# Mutating a nanobody against a Streptomyces pyridoxamine 5'-phosphate oxidase family protein

Target: MSRATAELPASTRAFLTRPYPATFTTLRRDGTPHVTPVRFTFDASTGLARVTTRAKARKARNVAAGGPADRVALCQADGFRWVTIEGRATVTDDPARLAEAVRRYIVRYRAAPPASLDLVVVEIAVDHVLSLNL

Starting nanobody, numbered sequentially: QVQLVESGGGLVQPGGSLRLSCAASGFTGGSDFQTWVRQAPGKGPEWIATIFKDGEIFYADSTKGRFTISRDNAKNTLYLQMTSLKPEDTALYYCARYVSDPDTGGVKTYRGPGTQVTVSS

Backbone model:
């Protein structure tokens, strides 16, 4: 994974560092899509994308209920420039992995995620990247 | 039982200083990161500062240079030193701690009830 995403064009990597929100698509149990705006981070060296959210949020529950074949997508757009990243996701509340997600979120957005009693991180192993106009 | 209790708030003149404390008790492990947040009346919560387990610190732009987060791990206490206070700093200040739950192995977030800071002439 990290080798494939480490070979992304420089313009694509730069676009993914900008503090824009993205749409996040997950699948419900019946296969229908759930789409909401999120903030996220992407680490090209490891190929991991991260979304912090509440454990009770639909997006987190969809990922937790999904099997290893289920895929998620993030699409970041700025006008006609966009990147979609796709992969398989897991949800974790491990303290060290959550701290890593929060640190990366702060660096990208210059704000911390909202504090909550049940904060978790959706970790996405990115295996496919699509882009246009970058 | 685990508990976070803030103290050190009060009424202060513009330009003044306060040192807030957040005392933690009942925790069996360290915290991976600790955060100060404030909430003014009629507004949503505003992140102020975070200190991570390794000592790395981040500040919100609105208070950078005026507020300093620190901790004393031996006393299990988090601090916020506030200087050059302005009326717009008036808010309820509370700390949050993210720690491993020894019973489940997951992470729990704990918040204190907060301490009021009022900056007024």
């Amino acid at each position: 994974m990290s080798r494939a995403t480490a070979e992304l064009p420089a313009s694509t990597r730069a676009f993914l560092t900008r503090p824009y929100p993205a749409t996040f698509t997950t699948l419900r149990r019946d296969g229908t899509p759930h789409v909401t705006p999120v903030r996220f981070t992407f680490d090209a060296s490891t190929g991991l994308a991260r979304v912090t959210t509440r454990a009770k949020a639909r997006k987190a529950r969809n990922v937790a209920a999904g099997g290893p074949a289920d895929r998620v997508a993030l699409c970041q757009a700025d006008g006609f420039r966009w990147v979609t990243i796709e992969g398989r996701a897991t949800v974790t509340d491990d303290p060290a992995r959550l701290a890593e997600a929060v640190r990366r979120y702060i660096v990208r957005y210059r704000a911390a995620p909202p504090a909550s009693l049940d904060l978790v991180v959706v970790e996405i192993a990115v295996d496919h990247v699509l882009s246009l106009n970058l | 039982q685990v508990q976070l209790v803030e103290s050190g708030g009060g009424l202060v003149q513009p330009g003044g200083s306060l040192r807030l404390s957040c005392a933690a008790s009942g925790f069996t492990g360290g915290s991976d990161f600790q955060t100060w947040v404030r909430q003014a009346p009629g507004k949503g919560p505003e992140w102020i500062a975070t200190i991570f387990k390794d000592g790395e610190i981040f500040y919100a732009d609105s208070t950078k240079g005026r507020f300093t987060i620190s901790r004393d791990n031996a006393k299990n206490t988090l601090y916020l030193q506030m200087t050059s206070l302005k009326p717009e700093d008036t808010a309820l200040y509370y700390c949050a701690r993210y720690v491993s739950d020894p019973d489940t192995g997951g992470v729990k977030t704990y918040r204190g009830p907060g301490t009021q800071v009022t900056v007024s002439s």

All structures and binding changes here come from computational prediction, not measurement.

## D to A at position 32, F to P at 52, S to G at 100

Q: The binder's D32 (CDR1) rests on target P95, which S100 (CDR3) grazes. Its F52 (CDR2) covers the target helix at A99, V102, R103 and I106. What do smaller residues do?

A: Predicted affinity decreases sharply, with no reliable binding pose. Proline probably cannot replace the broad aromatic surface, though any of the mutations could contribute.

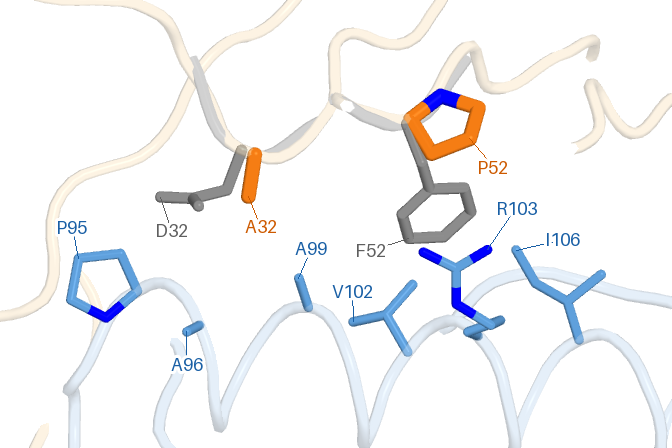
F to P at position 52 and D to A at 32, overlaid on the earlier pose near target P95 and I106 (old side chains gray, new orange, target blue). Throughout, dashed lines are the polar contacts of just the one model drawn; the text follows the consensus of the predictions, so the two can differ.

## T to V at position 50, D to N at 54, V to I at 107

Q: In CDR2, T50 brushes target I106 and D54 forms a salt bridge with target R103. CDR3's V107 meets target D93. How do similar shapes fare?

A: Predicted affinity falls steeply, and the pose is uncertain. Neutralizing D54 may be part of the cost.

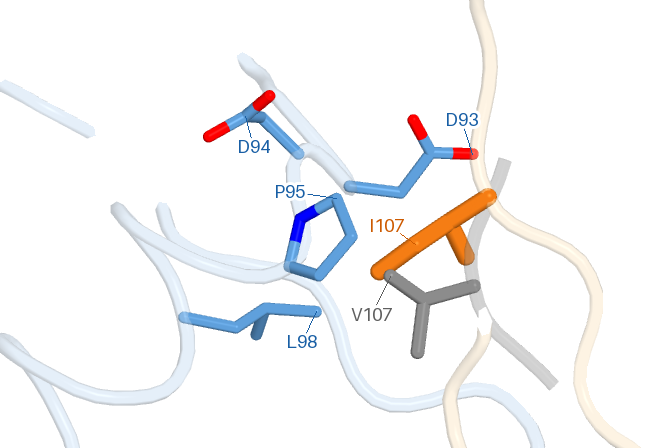
V to I at position 107, near target D93 and P95.

## D to V at position 32, S to T at 100, V to T at 107

Q: Binder D32 and S100 sit by target P95, and binder V107 by target D93. What does redistributing polarity do?

A: Predicted affinity increases, making this mutant the incumbent. All three new residues touch target P95, with V32 also reaching target A99 and T107 target L98. Nonpolar contact plausibly suits this helix face.

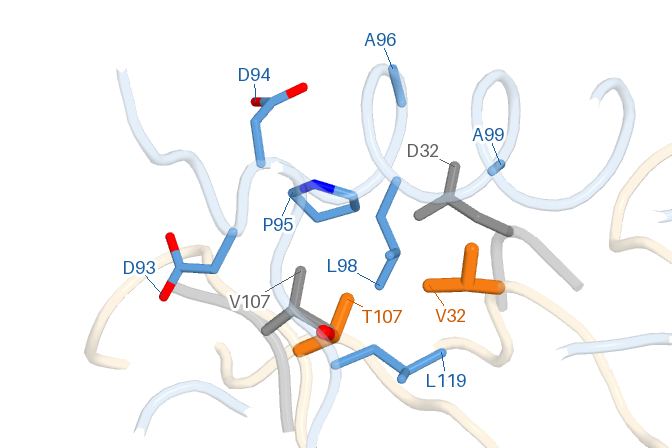
V to T at position 107 and D to V at 32, near target P95, L98 and A99.

## F to H at position 52, E to D at 56, F to L at 58

Q: Binder F52 and F58 share target I106, while binder E56 pairs with target R103. Can CDR2 use shorter side chains?

A: The mutant loses much predicted affinity and has no dependable pose. Reduced helix coverage and a shorter reach to the arginine may both matter.

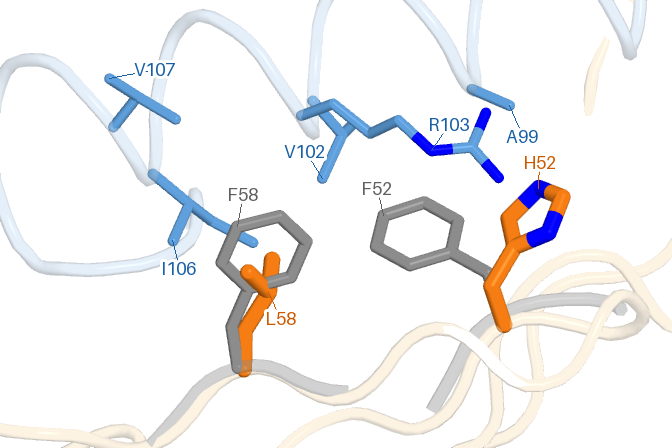
F to H at position 52 and F to L at 58, overlaid on the earlier pose near target R103 and I106.

## F to L at position 33, G to A at 105

Q: CDR1's F33 leans on target V102, and CDR3's G105 skims target P95. What if one shrinks and the other grows?

A: Predicted affinity increases greatly, and both mutations carry forward. Each position keeps its partner, while binder E56 and F58 gain packing against target R103, and binder T107 gains a backbone-to-backbone hydrogen bond with target D93. Leucine may let the whole interface settle better.

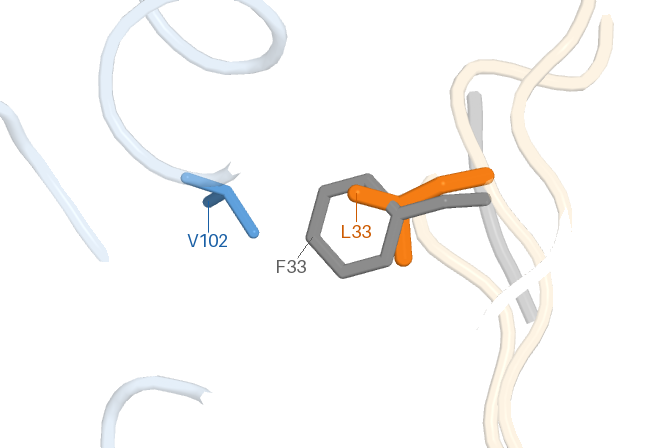
F to L at position 33, beside target V102.

## F to W at position 52, Y to M at 98, T to N at 107

Q: Binder F52 spans the helix, CDR3's Y98 contacts target L98 and L119, and binder T107 hydrogen-bonds to target D93. Is broadly similar chemistry enough?

A: No: predicted affinity drops heavily. The placement is unreliable, so a shape mismatch is only a guess.

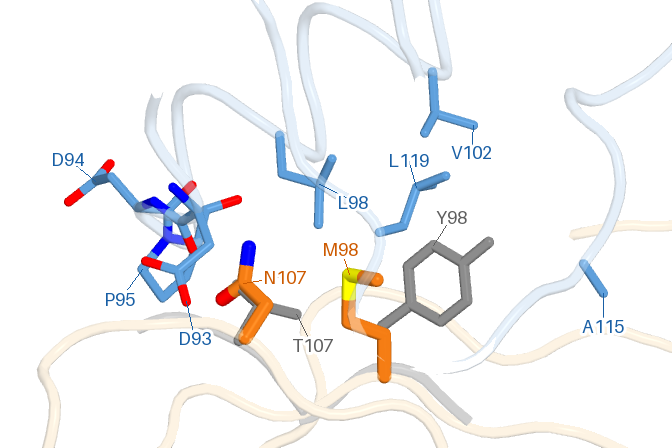
T to N at position 107 and Y to M at 98, overlaid on the earlier pose near target D93 and L119.

## F to D at position 52, T to A at 100, T to S at 109

Q: Binder F52 lies on the helix, while CDR3's T100 and T109 touch target P95 and L117 respectively. How does trimming them play out?

A: A large decrease in predicted affinity follows, without a trustworthy pose. Aspartate probably suits the helix's nonpolar patch poorly, despite the nearby arginine.

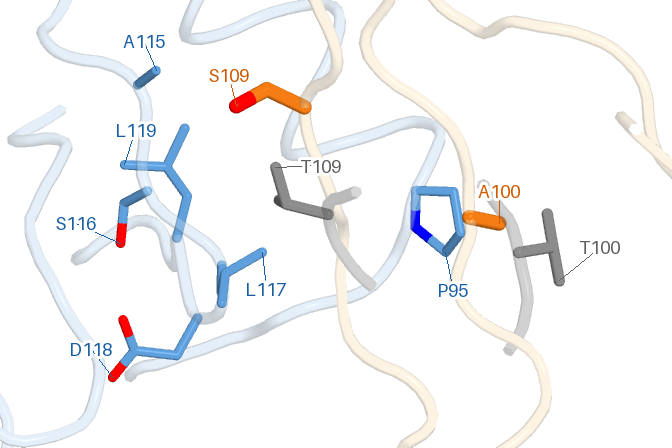
T to S at position 109 and T to A at 100, near target L117 and P95.

## F to L at position 52, G to T at 106, T to V at 107

Q: Binder F52 covers the helix, G106 skirts target D93 and P95, and binder T107 bonds to target D93. Do these replacements fit?

A: Predicted affinity is far lower, and no clear pose emerges. Leucine lacks the ring and valine the hydroxyl, both plausible costs.

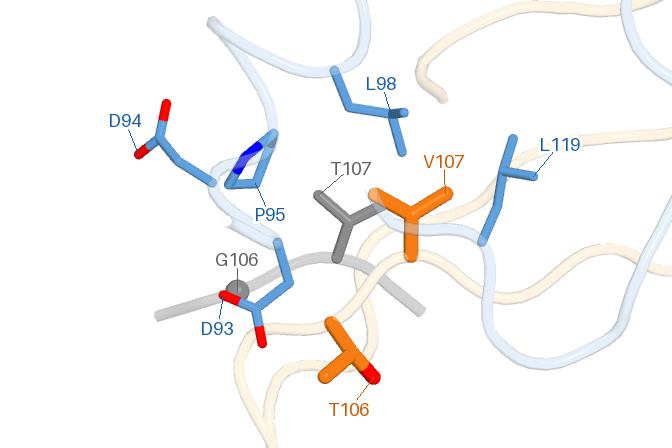
T to V at position 107 and G to T at 106, near target D93 and P95.

## F to V at position 52, Y to F at 98, T to R at 107

Q: Binder F52 contacts the helix, Y98 target L98 and L119, and binder T107 the target's acidic D93. Does a mutant offering positive charge help?

A: Predicted affinity decreases steeply. No credible pose supports a new salt bridge, and valine probably leaves the helix poorly covered.

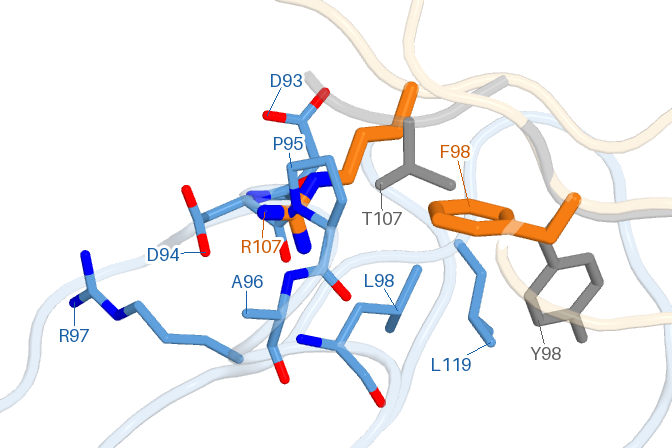
T to R at position 107 and Y to F at 98, overlaid on the earlier pose near target D93 and L119.

## V to M at position 32, L to V at 33, G to N at 106

Q: Binder V32 touches target P95 and A99, binder L33 meets target V102, and binder G106 grazes target D93. What does reshaping them bring?

A: It brings a large loss of predicted affinity. M32 keeps its partners, but V33 trades target V102 for A99. Binder N106 contacts target D93 as T107 loses some hold there, suggesting a displaced loop.

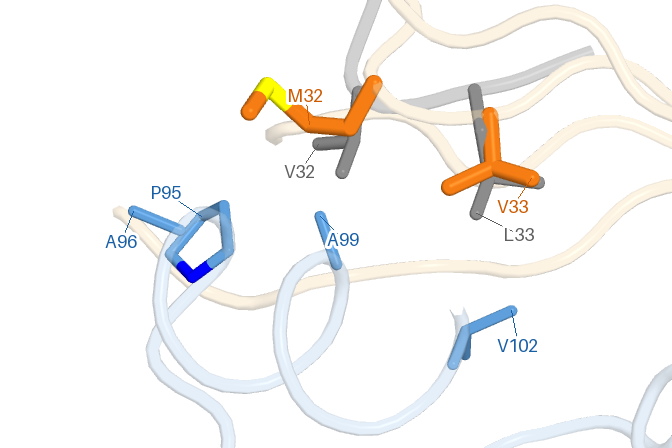
V to M at position 32 and L to V at 33, near target P95, A99 and V102.

## S to V at position 31, A to G at 105, T to I at 109

Q: CDR1's S31 has no steady partner, binder A105 brushes target P95, and binder T109 rests on target L117. What happens with two fewer hydroxyls and glycine restored?

A: Predicted affinity increases, giving a new incumbent. V31 and G105 add no contacts, while I109 lies against target S116 and L119. Hydrophobic contact with that loop leucine is a likely contributor, though it is not tested alone.

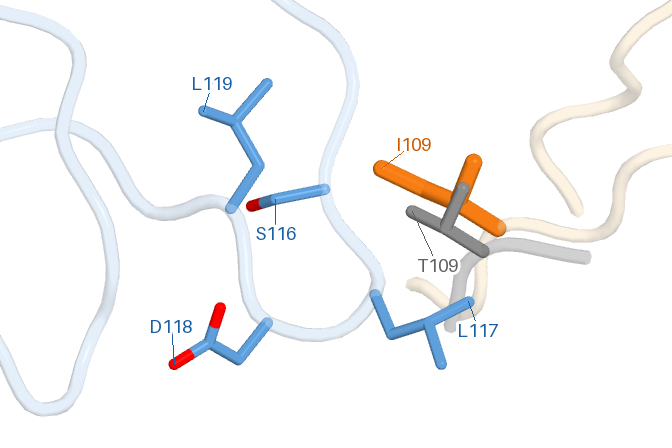
T to I at position 109, beside target S116, L117 and L119.

## E to W at position 56, Y to V at 98, I to S at 109

Q: Binder E56 pairs with target R103, and binder Y98 and I109 share target L119. Are they replaceable?

A: Predicted affinity falls sharply. W56 loses the salt bridge and V98 hardly reaches the target. S109 hydrogen-bonds to the backbone of target A115 and L117, apparently too little compensation.

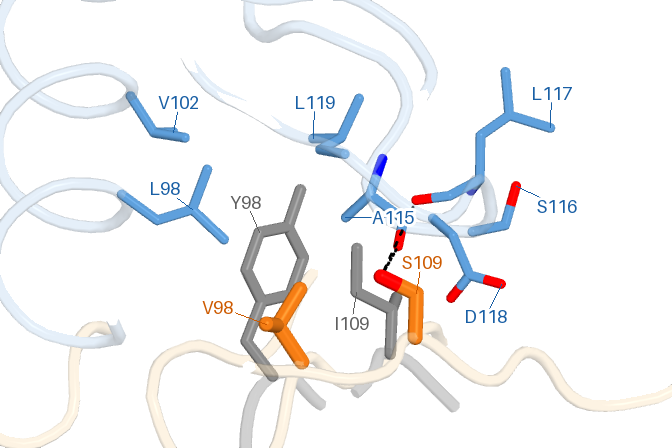
I to S at position 109 and Y to V at 98, near target A115, L117 and L119.

## V to W at position 32, T to V at 100, G to Y at 105

Q: Binder V32, T100 and, more loosely, G105 surround target P95. Is more bulk welcome?

A: Predicted affinity decreases greatly. W32 adds target L98, and the other two keep their contacts, but binder Y98 loses target L119 and framework W47 loses target R110. The large rings may shift the binder.

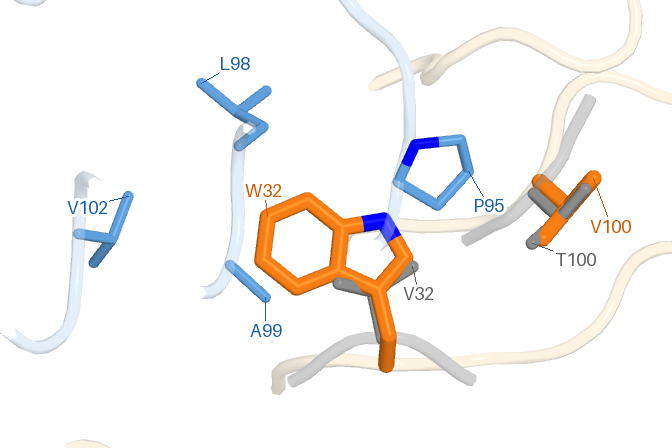
V to W at position 32 and T to V at 100, near target P95 and L98.

## F to L at position 52, F to V at 58, T to K at 107

Q: Binder F52 and F58 share target R103 and I106, while binder T107 bonds to target D93. Can aliphatic residues and a lysine stand in?

A: Predicted affinity plunges, leaving the pose unresolved. Removing both rings probably weakens helix packing.

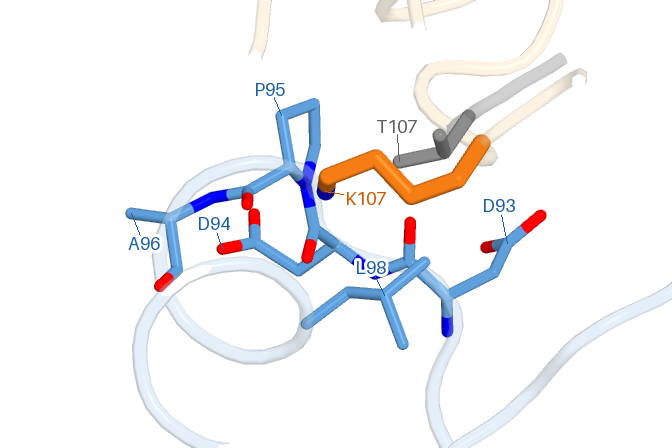
T to K at position 107, overlaid on the earlier pose near target D93.

## L to F at position 33, G to S at 106, I to T at 109

Q: Binder L33 meets target V102, G106 skims target D93, and I109 touches target S116 and L119. What do two reversions and a serine do?

A: They decrease predicted affinity substantially. F33 keeps its partner, and S106 and T109 hydrogen-bond to target D93 and L117 respectively. Lost packing, by position 109 on target L119 and binder V32 on target A99, may outweigh those bonds.

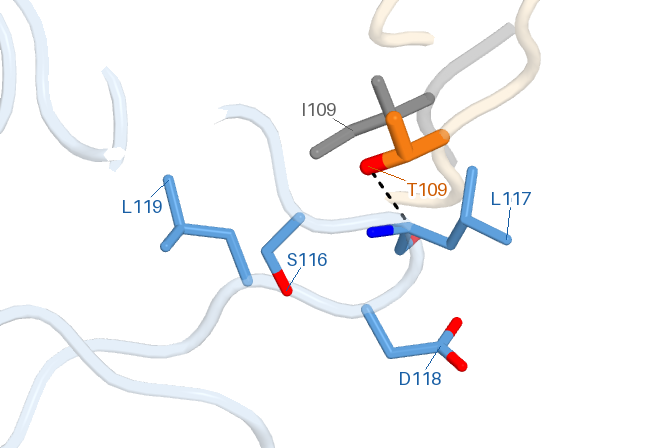
I to T at position 109, near target L117 and L119.

## T to I at position 50, G to F at 106

Q: Binder T50 only just reaches target I106, as binder G106 does target D93 and P95. Can larger residues fill the gaps?

A: The mutant shows a steep drop in predicted affinity and no settled pose. There may be little room, or CDR3 may need glycine's flexibility.

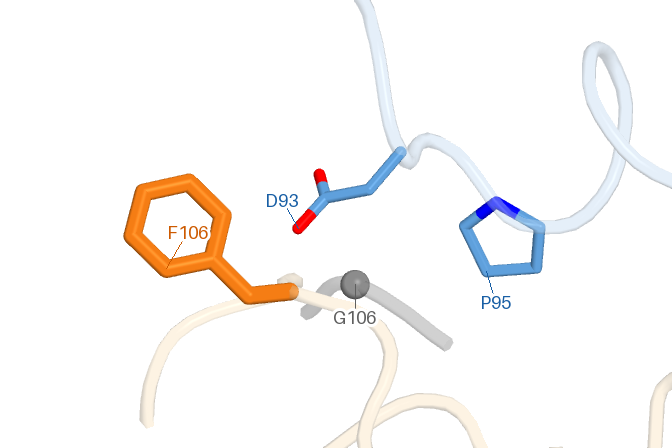
G to F at position 106, near target D93 and P95.

## G to S at position 106, T to V at 107, I to T at 109

Q: Binder G106 and T107 face target D93, and binder I109 contacts target S116 and L119. What if CDR3's hydroxyls move around?

A: Predicted affinity decreases. S106 bonds to target D93, T109 bonds to the target backbone, and binder K108 gains a salt bridge with target D118. However, binder V107 lacks threonine's hydrogen bonds and T109 leaves target L119, which may cost more.

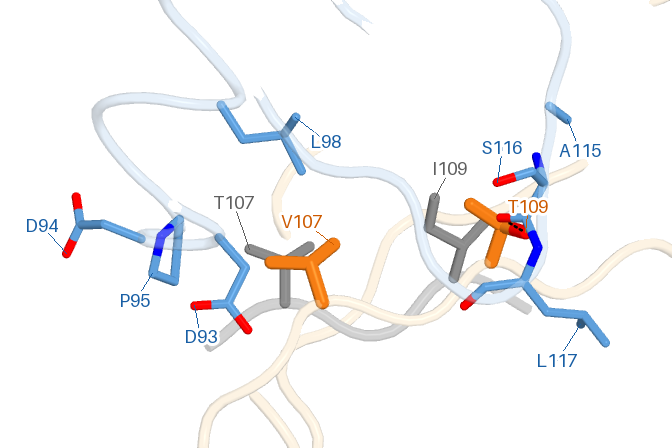
T to V at position 107 and I to T at 109, near target D93 and S116.

## D to E at position 54, E to Q at 56, T to Y at 100

Q: Binder D54 and E56 both form salt bridges with target R103, and binder T100 sits on target P95. How much do length and charge matter?

A: Predicted affinity decreases sharply. Both bridges vanish, although Q56 hydrogen-bonds to the arginine. Y100 keeps its partner, but binder T107 loses backbone bonds to target D93. Either loss could contribute.

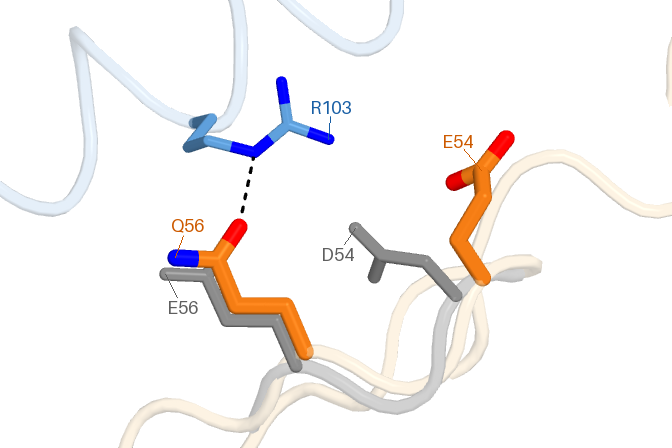
E to Q at position 56 and D to E at 54, around target R103.

## What this target wants from a binder

The best design is the last incumbent: QVQLVESGGGLVQPGGSLRLSCAASGFTGGVVLQTWVRQAPGKGPEWIATIFKDGEIFYADSTKGRFTISRDNAKNTLYLQMTSLKPEDTALYYCARYVTDPDTGGTKIYRGPGTQVTVSS

It differs from the start by V31, V32, L33, T100, T107 and I109, and its predicted affinity is far higher.

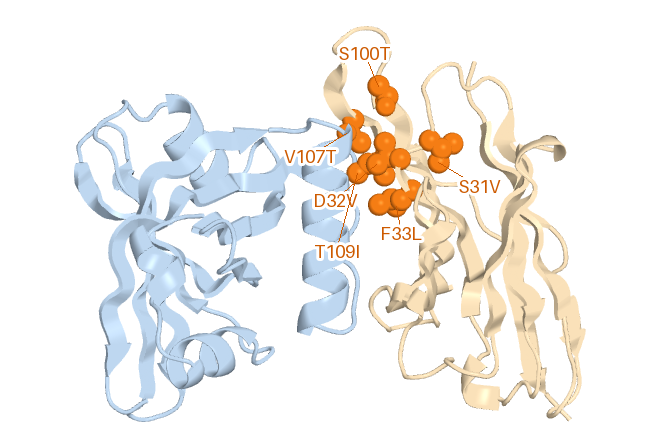
The final complex, with the target pale blue, the binder pale orange and changed side chains as orange spheres.

The predictions favor aromatic binder residues W47, F52 and F58 around target I106, with acids nearby: D54 and E56 for target R103, and D61 for target R110. Binder positions 47 and 61 are never varied, and the others change in groups, so individual preferences remain inferences.

Along the target helix from P95 to V102, the predictions favor the binder's modestly sized V32, L33 and T100. In CDR3, they also favor glycine at 106, T107 hydrogen-bonding to target D93, and Y98 and I109 against target L119.

They argue against replacing F52, disturbing the CDR2 acids, crowding target P95 with large rings, or trading the hydrophobic contact at binder position 109 for hydrogen bonds.